The target is a bacterial GP-PDE domain-containing protein.

Target sequence: MAINTRIFAHRGASHYAPENTLPAFQLANEMGASGVELDVQLTKDNIPVIIHDENVRRTTNGVGFVQDYTYKDIKQLDAGSWYNERFANTTIPSLEEFLKWVQTTNMTINLELKTNVINYVHIEAIVNEMIEHFKLEDRTILSSFNPETIRNLSDMNSQIERAWLTQMRIRKVHLLLNDIGAQSIHIKTRLLSSNMLKRILQEEIPYRVYTVNRVKTLKRCEQLQADAIFTDLPDLLTKP

Starting binder: MTPEDLKKLNELEDELRNAKKDEDTAVYMLSNPKLFGLETPEPQAPNVRIIAHFKAAKKKYEDFIQ

Structure prediction before any mutation:
């Protein structure tokens, strides 16, 4: 019996709408995605907001770093027109705005904490407490490329699933995962042929694959029993 | 700034971001060698290359925004 690999929308339906915005998340849900992936950073006044880059330049009409904006000021930015004029005046969502919306759906939530380039003090506690407030722990995965972020979540006894994101081949990866307190691992597609994946399967560690935008790669992930893939195209299986 | 300069800046920031991801992991593992059965902290060739790559990516970025 084939394992049903879930489809998680990478920054929402980001092929069809501006990444990390409510329109992109809403479209992912309409397309039947099992979950949605998004990137979390903190404003100057410690409000969690949803944006991938540390500098707002690529996906907004503004300039400068997320950490240097107050929430009030970052909400003034247009996060849609860079993608297409029909999305003009789409705002950068707060995590709170996203959580209020996602409660109306059945989707799994994958929150990436962006802590490699900028050290956001207390982001782990702030995000964990917000998820608990919304009672979404059982539908949420917290992920990071930063092993210390995962360790910090584990050390505070978070009840939310923790996933370590990596693009590196690591011998004995299961020892690293155990040390940082990760229950799952998210790997880049090029690692599908690695001895690391063989270890992950041997240890029965749930894994997910990013970024999968081709049907052939998705079918390979299903054959290799991936729990989910992250895709920019949530309609990947229904496209002609 | 020209559209080409903006594209280059975004590419440099992306390279820096990706290099920092690997550097954070390498630094974590070097700080915990006994976790992996090592008796002493010893830089392995891949970790040395990862740290050097991050330094190069950072310098390219800093030079460009100068």

Every structure, gain, loss and neutral result described here is a computational estimate, not a measurement.

What happens when binder leucine 6 and lysine 21 both become isoleucine, and tyrosine 61 becomes alanine? Leu6 rests on target Arg57, Lys21 lies against target Asn116 and Phe145 near Lys114, and Tyr61 grazes target Phe65.

The design ranks worse than the starting binder, which remains the reference, the best design so far and the basis for the next. Both isoleucines keep the packing, but binder Lys20 loses target Val117. No single mutation can be blamed.

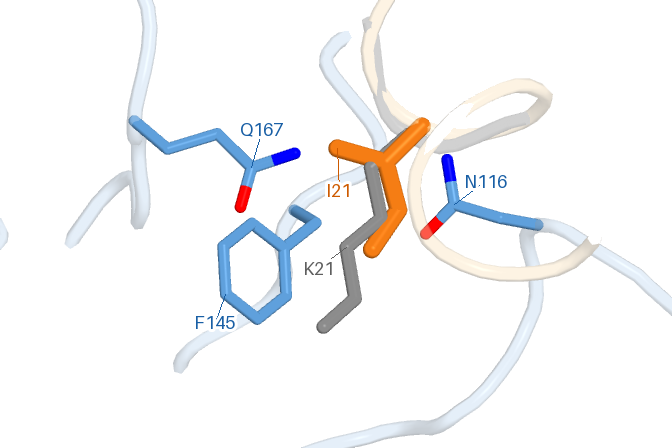
Lysine 21 to isoleucine, with the old side chain gray, the new one orange, and target Asn116, Phe145 and Gln167 blue. The close-ups each come from a single predicted structure, whose polar contacts are dashed; the text follows the consensus of the predictions, so the two can differ.

What about tyrosine 61 to proline alone, in the binder's second helix, where it only brushes target Phe65?

Computed binding goes down. Pro61 makes no lasting target contact, and distant contacts disappear, including binder Lys20's hydrogen bond to the target Asn116 backbone. Proline may distort the helix and shift the fit.

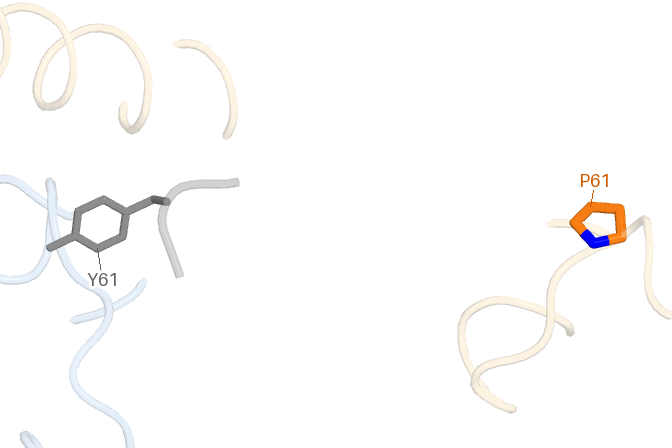
Tyrosine 61 to proline, with the old binder overlaid on the new pose.

How does the binder fare with leucine 9 to methionine, leucine 35 to glycine and phenylalanine 36 to tyrosine? Leu9 meets target Arg57, while in the loop Leu35 touches target Asp179 and Phe36 covers target Leu175 and Leu176.

It is expected to be a weaker binder. Met9 keeps its contact and Tyr36 adds hydrogen bonds to target Asp179 and, through the backbone, Lys172. Gly35, however, loses touch with the target and may loosen the loop.

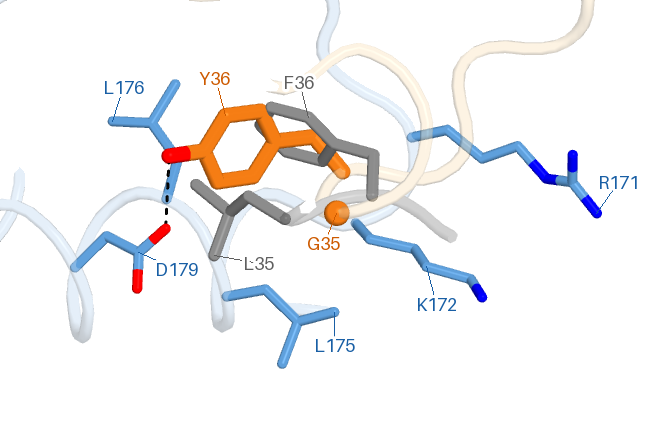
Phenylalanine 36 to tyrosine and leucine 35 to glycine, near target Lys172, Leu175, Leu176 and Asp179.

What follows from leucine 6 to isoleucine, aspartate 22 to serine and isoleucine 50 to valine? On the target, Leu6 touches Arg57, Asp22 hydrogen-bonds to Gln167, and both Asp22 and Ile50 meet Met168.

The predicted effect is neutral, and the reference stays. Ile6 still reaches Arg57 and Ser22 preserves the hydrogen bond, while Val50 nearly loses Met168, suggesting some tolerance for smaller residues here.

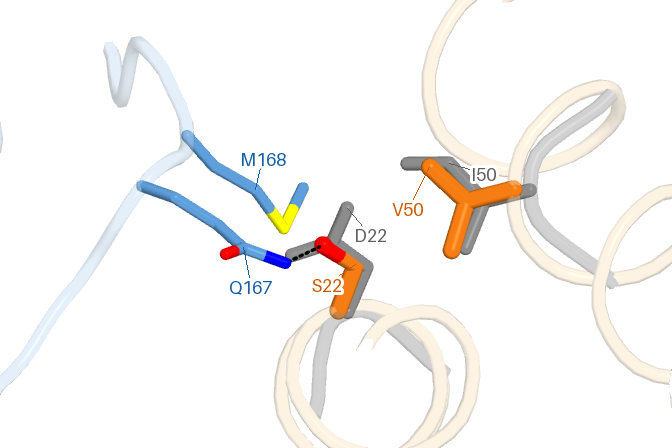
Aspartate 22 to serine and isoleucine 50 to valine, beside target Gln167 and Met168.

What does leucine 35 to lysine do, where the binder's loop rests on target Asp179?

Computed binding goes up, and this design becomes the reference. Lys35 keeps the packing and adds a salt bridge to Asp179, while binder Met29 gains target Leu176. Pairing with the acid probably outweighs sitting near the positive target Arg151.

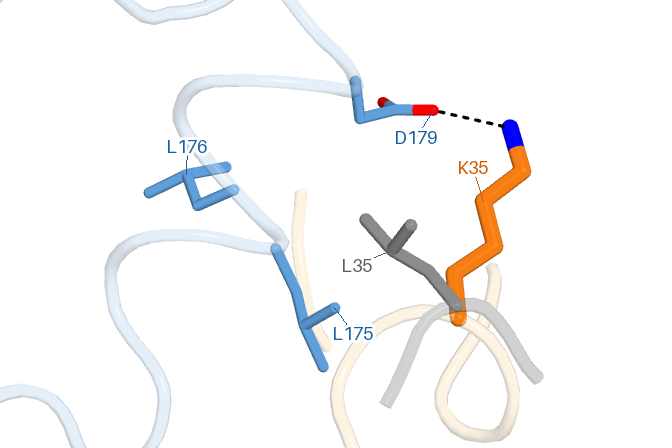
Leucine 35 to lysine, beside target Leu175, Leu176 and Asp179.

How do asparagine 10 to serine, lysine 21 to arginine and lysine 35 to tyrosine combine? Asn10 hydrogen-bonds to target Arg57, Lys21 contacts target Asn116 and Phe145, and Lys35 pairs with target Asp179.

This design ranks worse. Arg21 gains a salt bridge to target Glu112 but remains near the positive Lys114. Ser10 loses the hydrogen bond and Tyr35 trades a salt bridge for a hydrogen bond, which together may outweigh that gain.

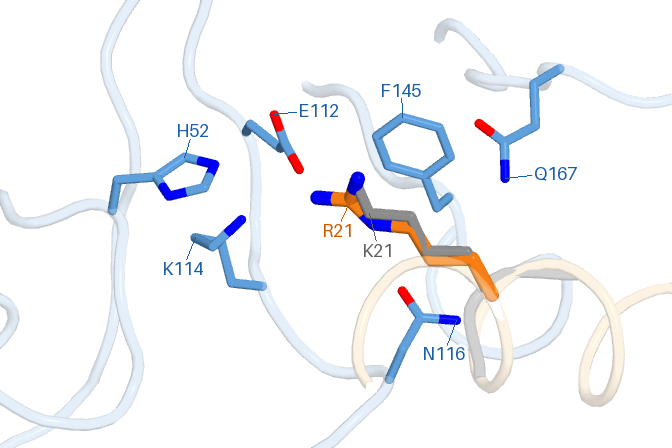
Lysine 21 to arginine, among target Glu112, Lys114, Asn116 and Phe145.

Does lysine 21 to glutamine matter, given that the lysine lies on target Asn116 and Phe145, close to Lys114?

Computed binding hardly moves, and the mutation is not kept. Gln21 retains the packing without the like charge, but contacts from binder Asn18 to target Gln167 and binder Lys20 to target Val117 vanish, perhaps offsetting any benefit.

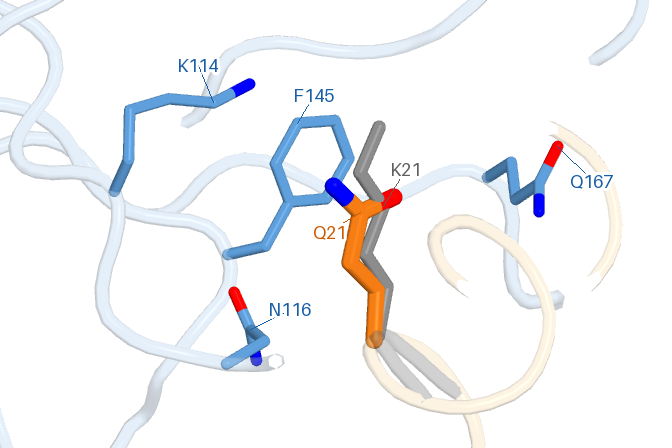
Lysine 21 to glutamine, near target Lys114, Asn116 and Phe145.

What of phenylalanine 36 to isoleucine, where the ring lies across target Leu175, Leu176 and Asp179?

The predicted effect is negative. Ile36 touches the same residues, though binder Met29 loses target Leu176. A broad aromatic ring probably covers this patch better than a smaller, branched chain.

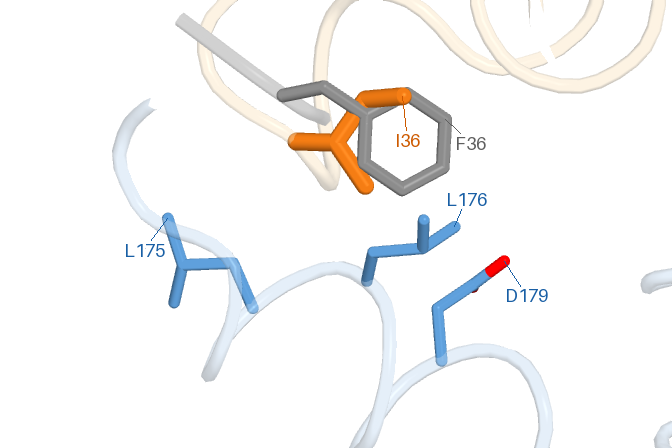
Phenylalanine 36 to isoleucine, against target Leu175, Leu176 and Asp179.

What comes of asparagine 18 to glutamine, lysine 21 to tyrosine and phenylalanine 36 to tyrosine? Asn18's backbone bonds to target Gln167, Lys21 meets target Asn116 and Phe145, and Phe36 covers the target's leucine pair.

A weaker binder is expected. The new side chains add hydrogen bonds to target Gln167, Lys114 and Asp179, respectively, so the contacts do not explain the decline.

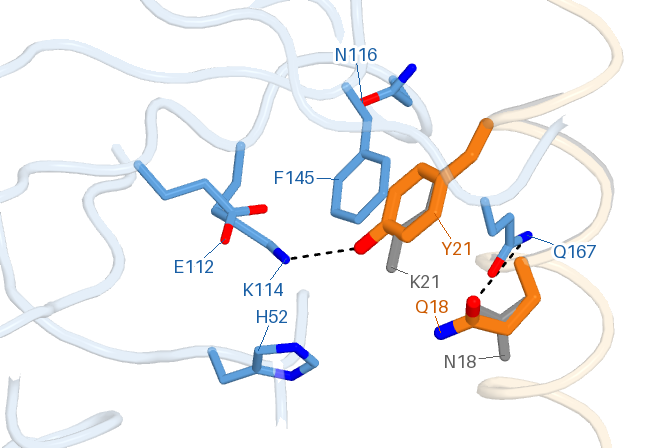
Lysine 21 to tyrosine and asparagine 18 to glutamine, near target Lys114, Phe145 and Gln167.

What if lysine 21 to glutamine comes with proline 43 to alanine and alanine 57 to valine? Lys21 sits on target Asn116 and Phe145, Pro43 skims target Arg171, and Ala57 has no stable target contact.

The design ranks better, and all three mutations enter the reference. Gln21 packs as the lysine did, without the like charge, while neither Ala43 nor Val57 holds the target. Since glutamine alone is neutral, the second-helix mutations probably contribute, perhaps through the binder's own fold.

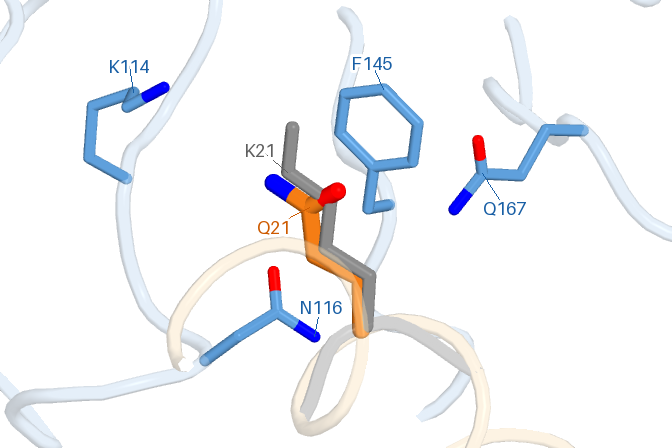
Lysine 21 to glutamine, beside target Lys114, Asn116, Phe145 and Gln167.

How do leucine 9 to valine, glutamate 13 to lysine and phenylalanine 36 to arginine fare? Leu9 touches target Arg57, Glu13 forms a salt bridge with it, and Phe36 covers target Leu175 and Leu176.

Computed binding goes down. Val9 and Lys13 both let go of Arg57. Arg36 pairs with target Asp179 but leaves the leucines and approaches the positive Arg151. Lost packing and mismatched charge are both plausible causes.

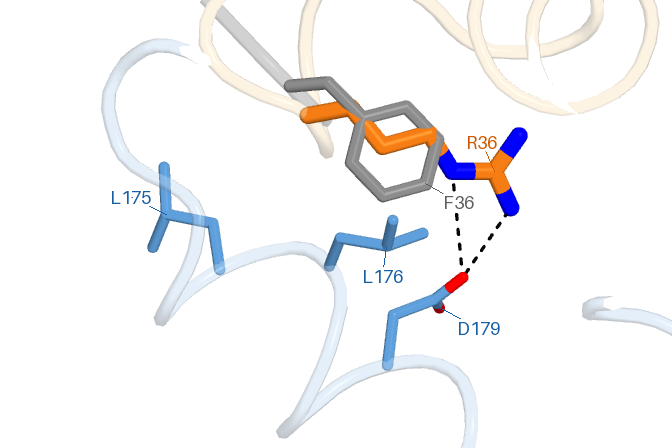
Phenylalanine 36 to arginine, near target Leu175, Leu176 and Asp179.

What results from arginine 17 to valine, lysine 20 to glutamate and glutamine 21 to glutamate? Arg17 forms salt bridges with target Asp53 and Glu54, Lys20 bonds to the target Asn116 backbone, and Gln21 touches target Asn116 and Phe145.

The design ranks far worse. It cannot be placed reliably on the target, so its contacts are unknown. Removing two positive charges and adding two negative ones near an acidic patch is a likely cause.

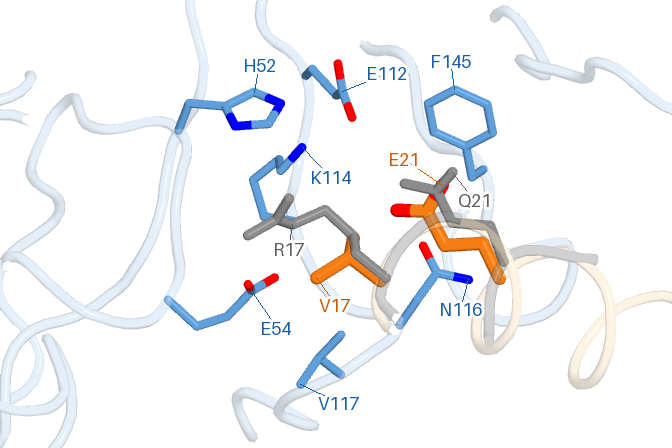
Arginine 17 to valine and glutamine 21 to glutamate, overlaid on the reference pose near target His52, Glu54, Glu112 and Lys114.

What does glutamine 21 to tyrosine do alone, against target Asn116 and Phe145?

The ranking is about the same, and Gln21 stays. Tyr21 keeps the packing and hydrogen-bonds to target Lys114, a bond that may merely replace one with water.

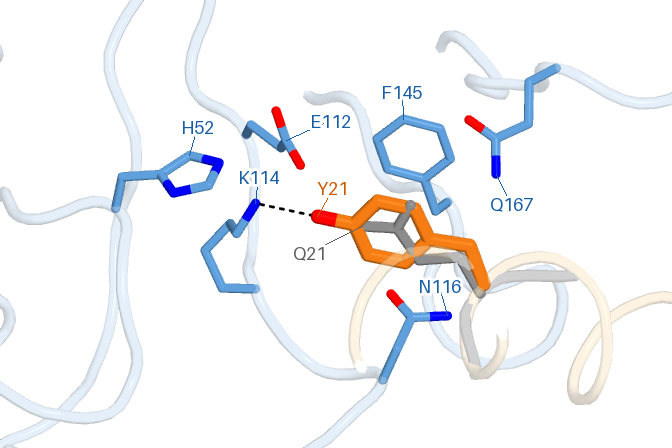
Glutamine 21 to tyrosine, among target Lys114, Asn116 and Phe145.

And glutamine 21 to tyrosine together with lysine 35 to leucine and phenylalanine 36 to tyrosine? Gln21 meets target Asn116 and Phe145, Lys35 pairs with target Asp179, and Phe36 lies on the target's leucines.

The predicted effect is neutral, leaving the reference in place. Tyr21 again bonds to target Lys114. The loop's salt bridge is gone, but Tyr36 hydrogen-bonds to Asp179 and binder Tyr28 gains packing there, which may compensate.

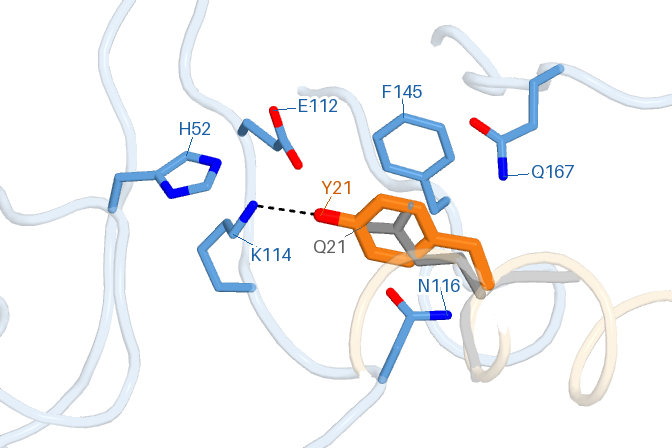
Glutamine 21 to tyrosine, with target Glu112, Lys114, Asn116 and Phe145.

What happens with glutamate 13 to histidine, lysine 20 to threonine and methionine 29 to tryptophan? Glu13 pairs with target Arg57, Lys20 bonds to the target Asn116 backbone, and Met29 touches target Ile170 and Leu176.

Computed binding goes down sharply. His13 replaces the salt bridge with hydrogen bonds to target Glu54 and Arg57, Thr20 loses the backbone bond, and Trp29 keeps only Ile170. Any of these losses could matter.

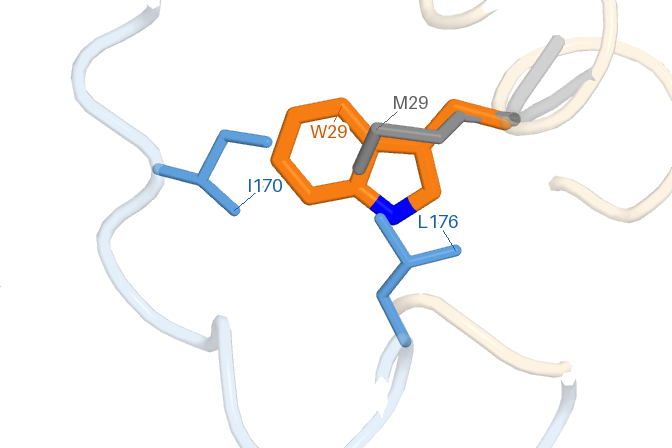
Methionine 29 to tryptophan, beside target Ile170 and Leu176.

How does tyrosine 28 to tryptophan compare? The tyrosine nestles among target Pro147, Glu148, Arg151, Leu176 and Ile180, and hydrogen-bonds to Asp179.

It ranks about level with the reference and is not adopted. Trp28 keeps the hydrogen bond and all the packing except Leu176, suggesting room for either ring.

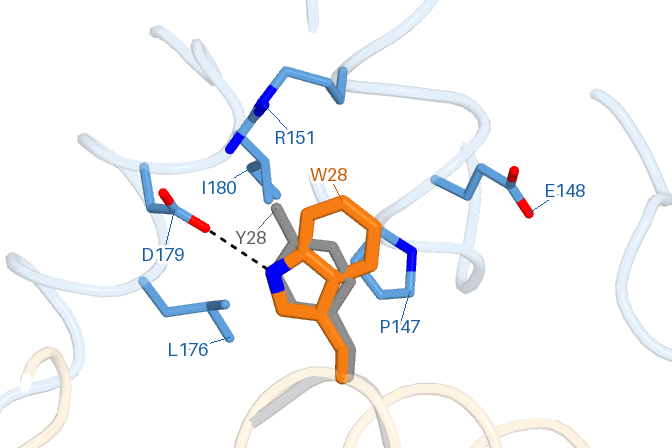
Tyrosine 28 to tryptophan, among target Pro147, Glu148, Arg151, Asp179 and Ile180.

What about leucine 9 to alanine, tyrosine 28 to phenylalanine and isoleucine 50 to histidine? Leu9 rests on target Arg57, Tyr28 bonds to target Asp179 from its pocket, and Ile50 meets target Met168.

Computed binding is essentially unchanged, so the reference stands. Ala9 scarcely reaches Arg57, but binder Leu6 now does, and His50 retains Met168. Phe28 keeps the packing without the hydrogen bond, so the ring probably matters more than the hydroxyl.

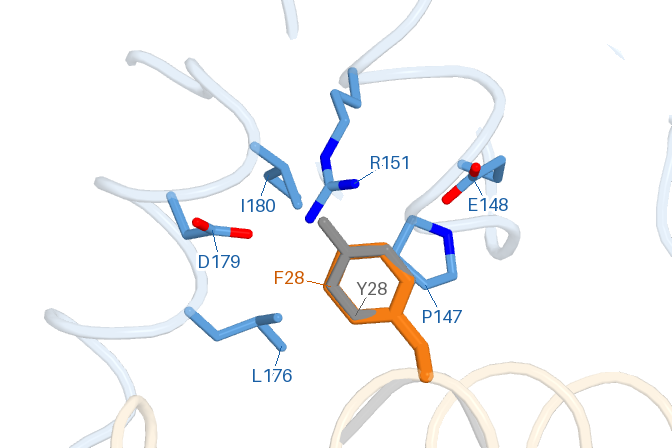
Tyrosine 28 to phenylalanine, among target Pro147, Arg151, Leu176, Asp179 and Ile180.

What follows from asparagine 10 to arginine, lysine 20 to histidine and threonine 25 to tyrosine? Asn10 contacts target Arg57 and Arg58, Lys20 holds target Asn116 and Val117, and Thr25 lies against target Trp164 and Met168.

This is expected to be a much weaker binder. Arg10 loses the hydrogen bond to Arg57, and His20 loses Asn116. Tyr25 reaches target Ile170 and Leu176 as binder Met29 loses both, which suggests crowding, though the three effects cannot be separated.

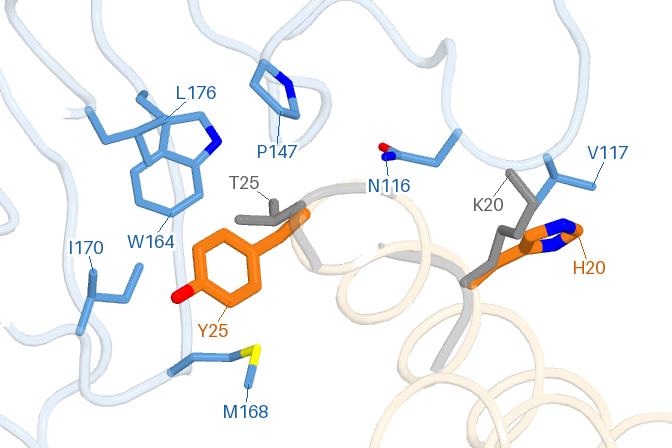
Threonine 25 to tyrosine and lysine 20 to histidine, near target Asn116, Val117, Trp164, Met168, Ile170 and Leu176.

The best design overall carries lysine 21 to glutamine, leucine 35 to lysine, proline 43 to alanine and alanine 57 to valine. It ranks far better than the start, and its interface is predicted with confidence.

Final binder: MTPEDLKKLNELEDELRNAKQDEDTAVYMLSNPKKFGLETPEAQAPNVRIIAHFKAVKKKYEDFIQ

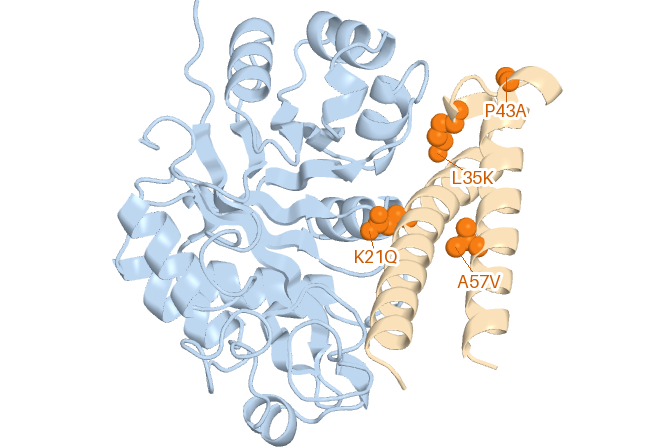
The final complex, with the target pale blue, the binder pale orange and side chains that differ from the start as orange spheres.

Against this target, the predictions favor a first helix with complementary charges: binder Glu13 facing target Arg57, and binder Arg17 facing target Asp53 and Glu54. They also favor binder Lys20, long enough to reach the target Asn116 backbone. Every design that replaces it ranks far worse, although always with other mutations. Further along, the favored pattern is a compact Thr25 against target Trp164 and Met168, an aromatic ring at 28 beside target Pro147 and Ile180, and a flexible Met29 on target Ile170 and Leu176.

In the binder's loop, single mutations support lysine at 35, paired with target Asp179, and phenylalanine over isoleucine at 36, covering target Leu175 and Leu176. Binder position 21 accepts lysine, glutamine or tyrosine, and the best-ranked combination puts glutamine there with Ala43 and Val57. The predictions argue against proline at 61 and, less directly, against glycine at 35, bulky rings at 25 or 29, and charge reversals at 13 or 20. Extra hydrogen bonds alone are no assurance of better predicted binding.